Researcher: The target is a Chitinophagaceae type I restriction enzyme HsdR N-terminal domain-containing protein.

Target sequence: MITINYPKFNFKIKEEKSKKLIFDEVRKLWVRLTPEEWVRQNFLQYLIQQKHYPASLIAVEKEIFIADVKKRCDIIIYKNSQPFIIVECKEMNVPINEKVINQILTYNQSLRVAILIITNGNSTFAYETLTQKTLTDIPEFNIA

Starting nanobody, numbered sequentially along the chain: EVQLVESGGGLVQAGGSLRLSCVASGITLDNYFIAWYRQPPGNERDWVATIFQDVPFYADSVKGRFTVSRDNAKNTLYLQMNSLEPEDTATYYCWDAKSMIWGQGTLVTVSS

Predicted structure:
Amino acid sequence: MITINYPKFNFKIKEEKSKKLIFDEVRKLWVRLTPEEWVRQNFLQYLIQQKHYPASLIAVEKEIFIADVKKRCDIIIYKNSQPFIIVECKEMNVPINEKVINQILTYNQSLRVAILIITNGNSTFAYETLTQKTLTDIPEFNIA
Amino acid sequence: EVQLVESGGGLVQAGGSLRLSCVASGITLDNYFIAWYRQPPGNERDWVATIFQDVPFYADSVKGRFTVSRDNAKNTLYLQMNSLEPEDTATYYCWDAKSMIWGQGTLVTVSS
């Protein structure tokens, strides 16, 4: 398991009709600030600001099709115009245990992405599919 | 060794208020993830409130009545409970997700 020490990122947060909203800088729209959304937004900014992934290569809550099966992904990072990393976000109160990991690996096996990440904000699991290896850190964006 | 110690529980009349404290040692309560849970008599533990990156979240049953906060200088998590109802009767626990450690709990009894 990876423990991420999140910096305090600057977010735009507002309240409308007794609901808290957060501005998603990738999608350029306001979304409801739920526990899972807060995890997603913090992890998104971690990827961009700390791991240097270009925002232009990231999609958020996008539906993709693999072999005619529709899948909605929390965060997708693209490389060479293909899904390269998939991130599944859970709210912080959902433990990331072996059962949760196995369910998500099984659900995502047909996507054939290089790296699968599962996070609840406090704990993060990263799996490199080609080497079948659990990672000890989120890889930085490699420009080499 | 990680330790979480809850205090501030007691007997209170319905409509009353209590403030719970959770003092941490062996870890630093920071902006990551800290939570309150409660276990009503004869029931399973239920999530109550979480603070993560300085943003609080609440279970629907306590929204507007409970406030979670943190004092980093005292390494202490607080739960301010207002407008208490008999259904709030439970043992209240502080939980740290990193260490997966529970405190021993503090009992809150709300009489009708």

Modeller: The structures and binding effects here are a model's predictions, presumably reasonable but not measured.

Researcher: The first candidate is Y32R, in the binder's CDR1. Tyr32 only grazes the target's Thr3 and Asn122. What happens?

Modeller: Predicted binding is essentially unchanged. Arg32 has no reliable placement, so contacts can't explain the result. The starting design remains the baseline, the best design so far.

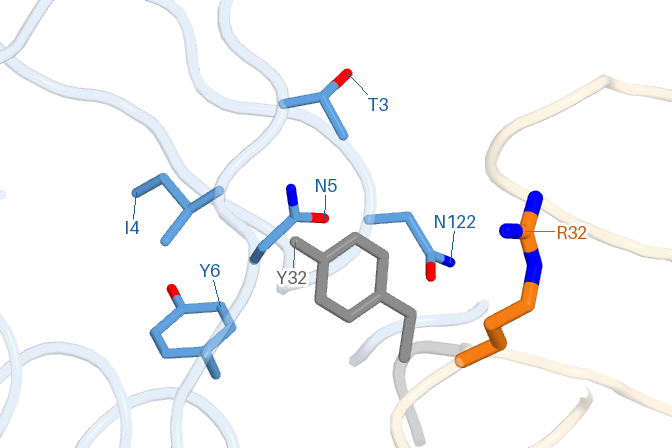
Y32R beside target Thr3, Tyr6 and Asn122, with the old side chain gray, the new one orange and target residues blue. Here and below, any dashes link polar atoms that lie close in one sampled model; only those that persist from model to model count as bonds in the text.

Researcher: What about F57L in CDR2? Phe57 lies against the target's Leu33, Thr34, Pro35, Trp38 and Met92.

Modeller: Computed binding goes down, and the complex has no dependable pose. Leucine is hydrophobic too, but probably covers less of this broad patch than an aromatic ring does.

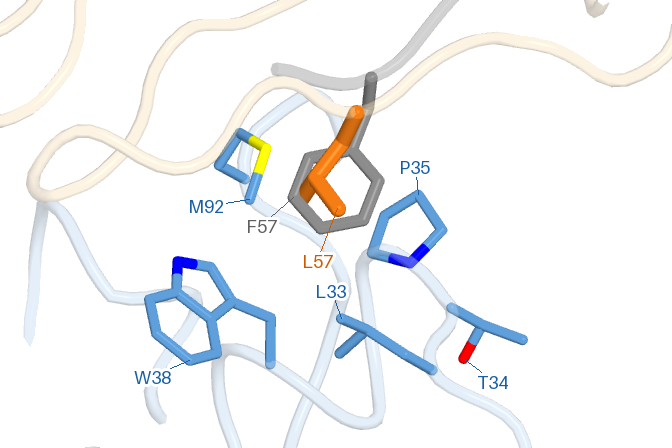
F57L with target Leu33, Thr34, Pro35, Trp38 and Met92.

Researcher: And F57P, replacing that same ring with proline?

Modeller: It is disfavored by the calculation, with the binding geometry left uncertain. Proline has little reach and constrains the backbone, and either could matter. Phe57 stays.

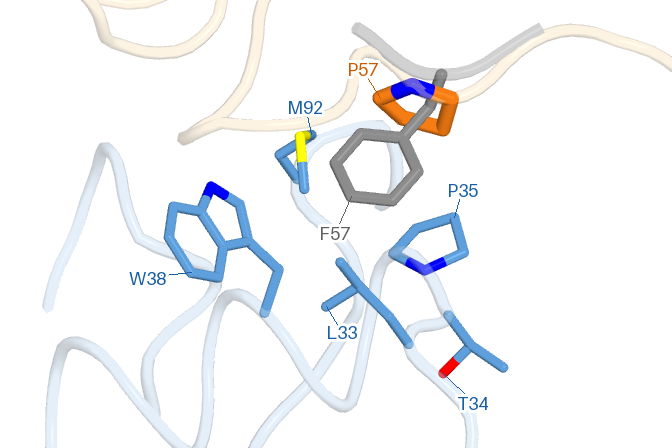
F57P overlaid near target Pro35, Trp38 and Met92.

Researcher: In CDR3, Lys98 rests against the target's Thr3. How does K98G fare?

Modeller: Predicted affinity is lower, so lysine is kept. No trustworthy pose emerges, but glycine removes the side chain and may also loosen the loop.

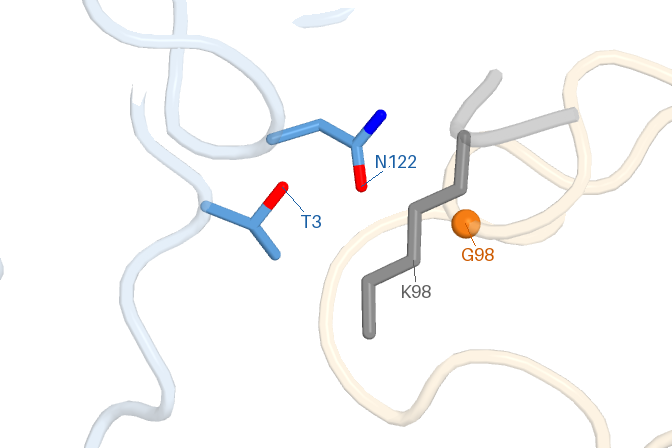
K98G overlaid near target Thr3 and Asn122.

Researcher: Nearby, the binder's Met100 makes no consistent contact with the target. What does M100K do?

Modeller: Predicted binding is improved, and this becomes the baseline. Lys100 just brushes target Thr3, while the binder's Trp95 gains packing against Asn122 and Lys98 leaves Thr3. Lysine may suit this polar edge better than methionine, though the benefit could come from the shift in its neighbors.

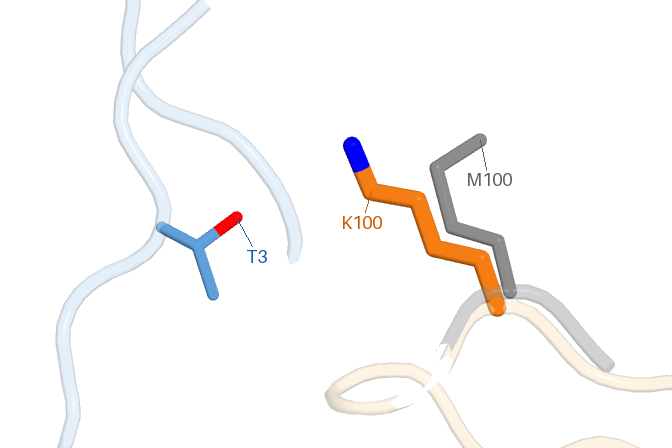
M100K overlaid beside target Thr3.

Researcher: In CDR2, Phe52 contacts the target's Tyr6, Trp38, Asn42 and Met92, and has a backbone hydrogen bond to Trp38. What about F52K?

Modeller: Computed binding drops sharply, and no reliable pose is found. Lysine presumably cannot replace a flat ring among these largely nonpolar side chains, and burying its charge would be costly.

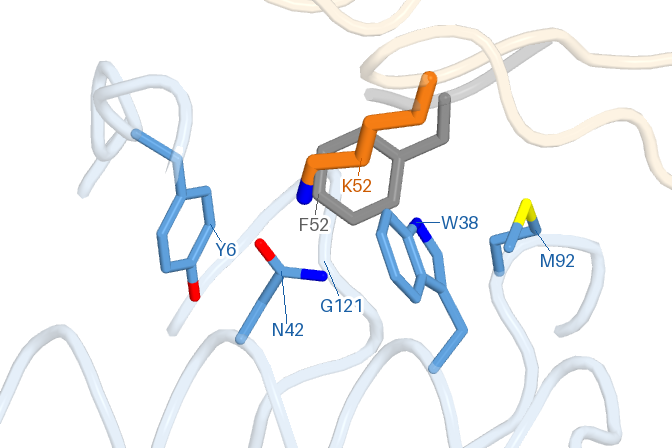
F52K among target Tyr6, Trp38, Asn42, Met92 and Gly121.

Researcher: Its neighbor Gln53 packs against target Tyr6 and Trp38, and hydrogen bonds to Asn42 and the backbone of Pro7. How does Q53W do?

Modeller: The calculation strongly disfavors it, leaving the baseline as it is. The pose is uncertain, but tryptophan is probably too bulky here and cannot reproduce the hydrogen bonding of glutamine's amide.

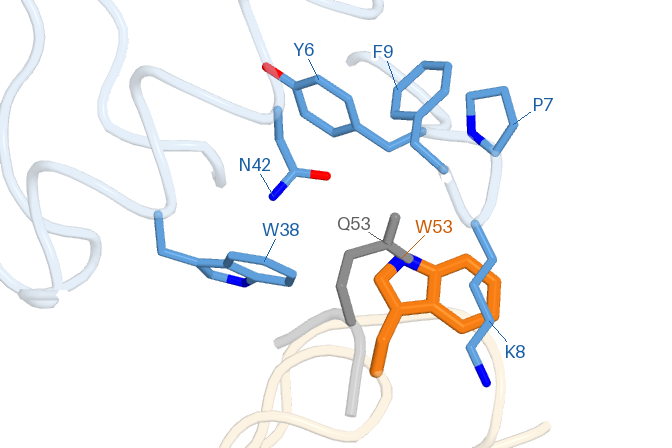
Q53W with target Tyr6, Pro7, Trp38 and Asn42.

Researcher: Thr50, also in CDR2, touches the target's Met92. What comes of T50I?

Modeller: Predicted affinity is higher, and the substitution is carried forward. Ile50 still meets Met92, and replacing a hydroxyl with hydrocarbon plausibly suits methionine better. Elsewhere, the binder's Tyr32 gains packing with Tyr6, Phe52 with Val39 and Gln53 with Asn42, while Phe57 loses Thr34.

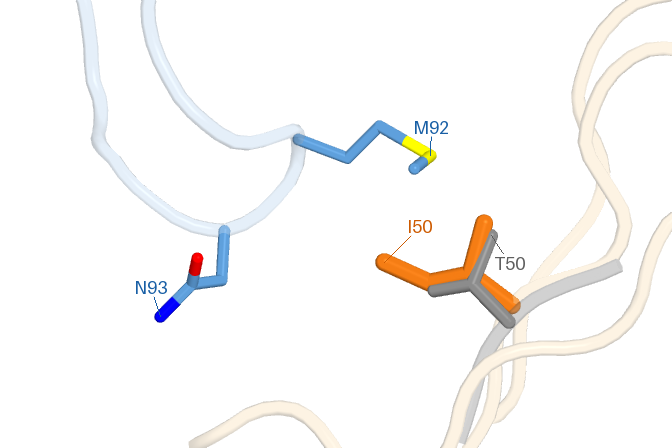
T50I beside target Met92 and Asn93.

Researcher: Trp95 in CDR3 now both packs against target Asn122 and hydrogen bonds to it. What about W95T?

Modeller: Predicted binding is reduced, so Trp95 stays. Thr95 has no lasting target contact, probably because it is too short. Although Phe57 regains Thr34, the binder's Tyr32 loses Tyr6, Phe52 loses Val39, and Lys100 loses a hydrogen bond it has been making to Thr3. The indole may help position the wider interface.

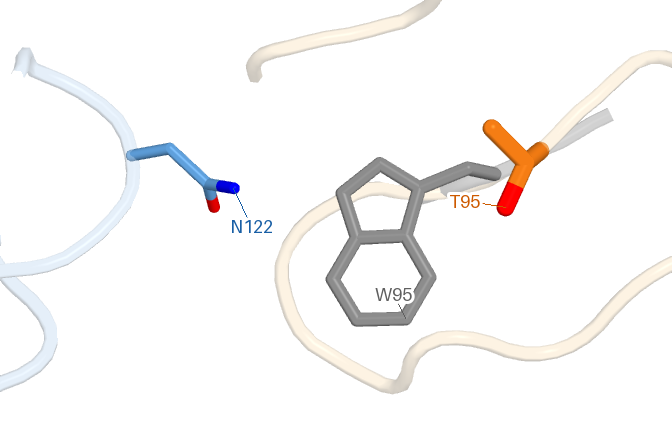
W95T beside target Asn122.

Researcher: Suppose F57L is made on the present baseline, where Phe57 covers target Pro35, Trp38 and Met92?

Modeller: Predicted affinity is much lower. The binder adopts a different pose, with Leu57 against target Lys20. Leucine is disfavored in both backgrounds, which suggests that the ring helps anchor the binder on its usual patch.

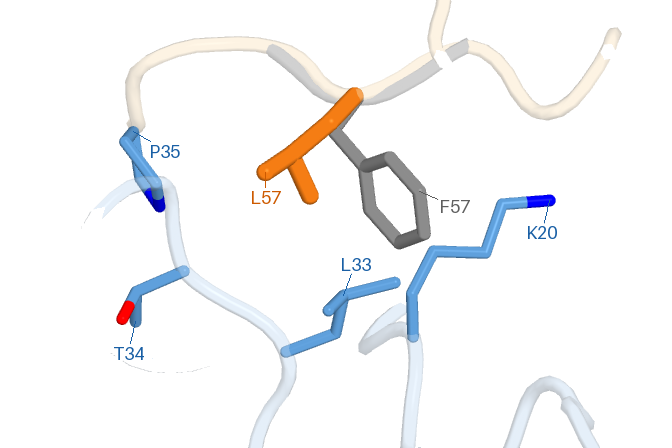
F57L overlaid with target Lys20, Leu33, Thr34 and Pro35.

Researcher: In CDR1, Asn31 leans on the target's Lys8. How does N31S fare?

Modeller: It is favored by the calculation and joins the baseline. Ser31 makes no persistent contact with the target, so the contacts don't explain the gain. An effect on the loop's shape is possible, but that is a guess.

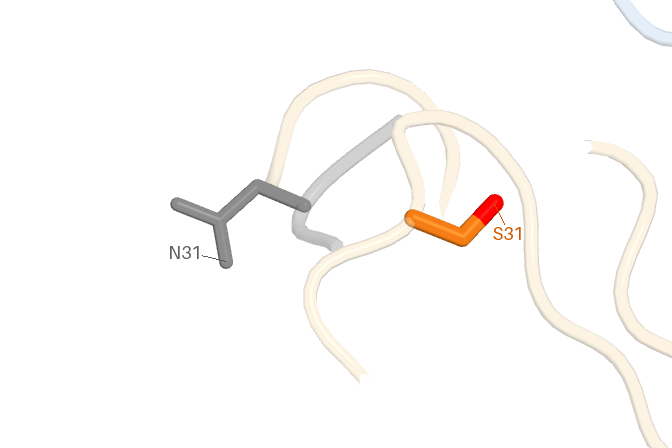
N31S overlaid, with no target residue close enough to be drawn.

Researcher: Phe52 now sits among target Tyr6, Trp38, Val39, Asn42, Met92 and Gly121, and keeps its backbone hydrogen bond. What does F52Q do?

Modeller: Computed binding falls steeply, with no credible pose, and Phe52 is retained. Glutamine is neutral, so charge alone cannot account for both substitutions here. The likelier common cause is the loss of a large hydrophobic ring.

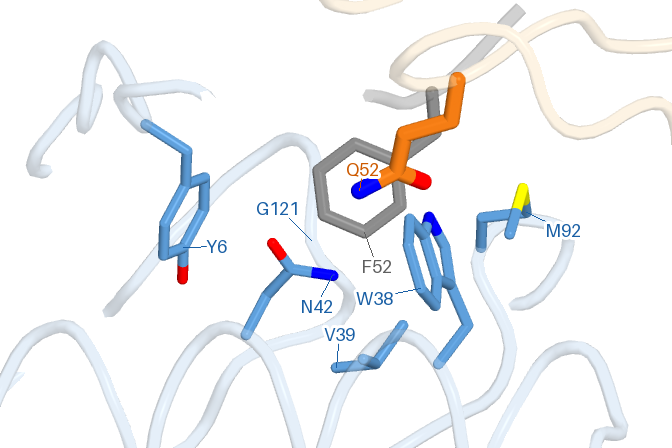
F52Q among target Tyr6, Trp38, Val39, Asn42, Met92 and Gly121.

Researcher: And F57W, with Phe57 still on the target's Pro35, Trp38 and Met92?

Modeller: Computed binding goes up, making this the new baseline. Trp57 keeps those contacts and also reaches Leu33 and Thr34. Taken with leucine and proline, this suggests that the patch rewards a broad aromatic surface.

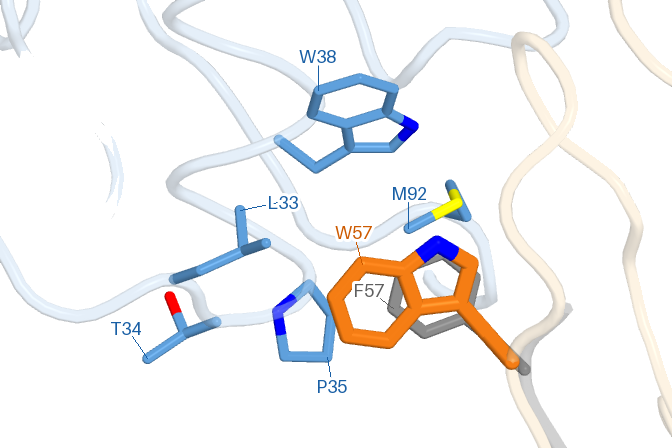
F57W against target Leu33, Thr34, Pro35, Trp38 and Met92.

Researcher: The binder's Lys98 now lies against target Asn5. What does K98G do in this setting?

Modeller: Predicted binding is again reduced, and the substitution is set aside. Gly98 makes no stable contact, and the binder's Tyr32 loses a hydrogen bond to the backbone of Asn122. Lysine may provide both packing and support for the neighboring loop. With only glycine for comparison, its charge need not be the reason.

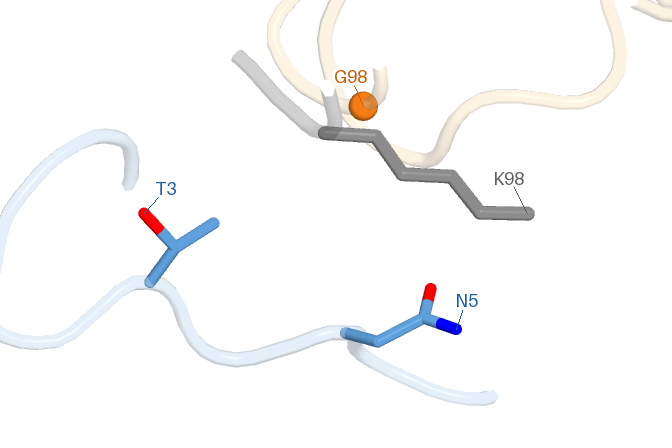
K98G near target Thr3 and Asn5.

Researcher: Phe33 in CDR1 packs against the target's Met92, Gly121 and Asn122. What about F33I?

Modeller: Predicted affinity is far lower. Ile33 holds on to Asn122 alone. The binder also loses the hydrogen bonds from Tyr32 to the Ile4 backbone and from Trp95 to Asn122, along with Gln53's packing on Asn42. Branched isoleucine probably cannot lie across these loops as the flat ring does, so Phe33 stays.

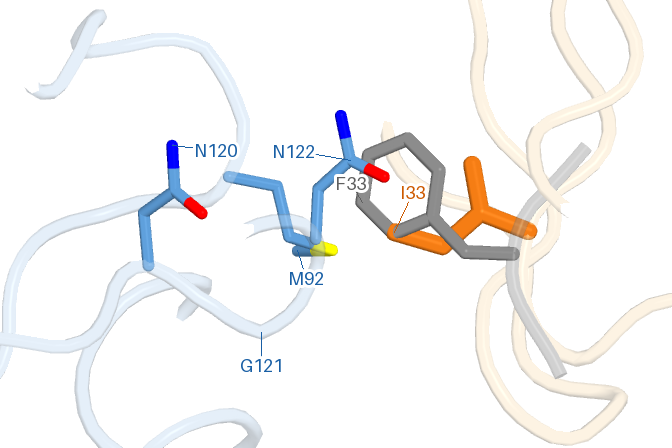
F33I with target Met92, Asn120, Gly121 and Asn122.

Researcher: Which design comes out best overall?

Modeller: The one carrying N31S, T50I, F57W and M100K. Its predicted binding is much improved over the start, and its modelled interface is confident.

Final sequence: EVQLVESGGGLVQAGGSLRLSCVASGITLDSYFIAWYRQPPGNERDWVAIIFQDVPWYADSVKGRFTVSRDNAKNTLYLQMNSLEPEDTATYYCWDAKSKIWGQGTLVTVSS

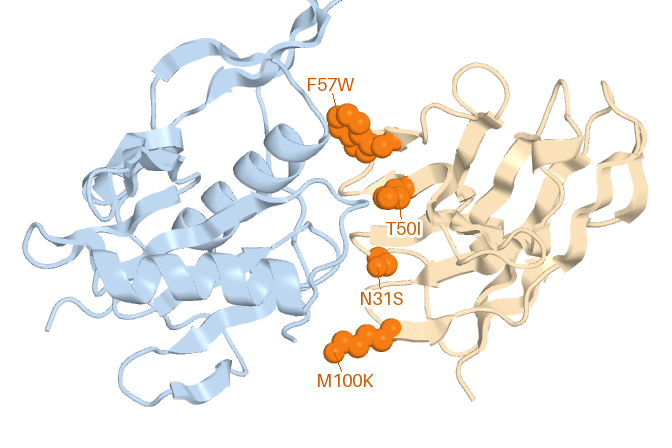
The final complex, with the target pale blue, the binder pale orange and the side chains that differ from the start as orange spheres.

Researcher: What does this target want from a binder?

Modeller: The predictions favor aromatic side chains around the target's Trp38 and Met92. On the binder, that means Phe52 between them, Phe33 across Met92, Gly121 and Asn122, and tryptophan at 57 extending over Leu33 to Pro35. Hydrophobic Ile50 adds to the cover on Met92.

Around that core, they favor side chains that can pack and hydrogen bond: Gln53 to target Pro7 and Asn42, Trp95 to Asn122, and Lys100 to Thr3. Lys98 rests on Asn5, and serine is preferred to asparagine at 31 for unclear reasons. The binder's Asp54 forms a salt bridge with Lys8, Val55 touches Trp38 and Trp47 touches Asn93, but none of these is varied.

The predictions argue most strongly against polar replacements at 52, tryptophan at 53, and aliphatic side chains in place of the rings at 33 and 57. They also disfavor shortening Trp95 or Lys98.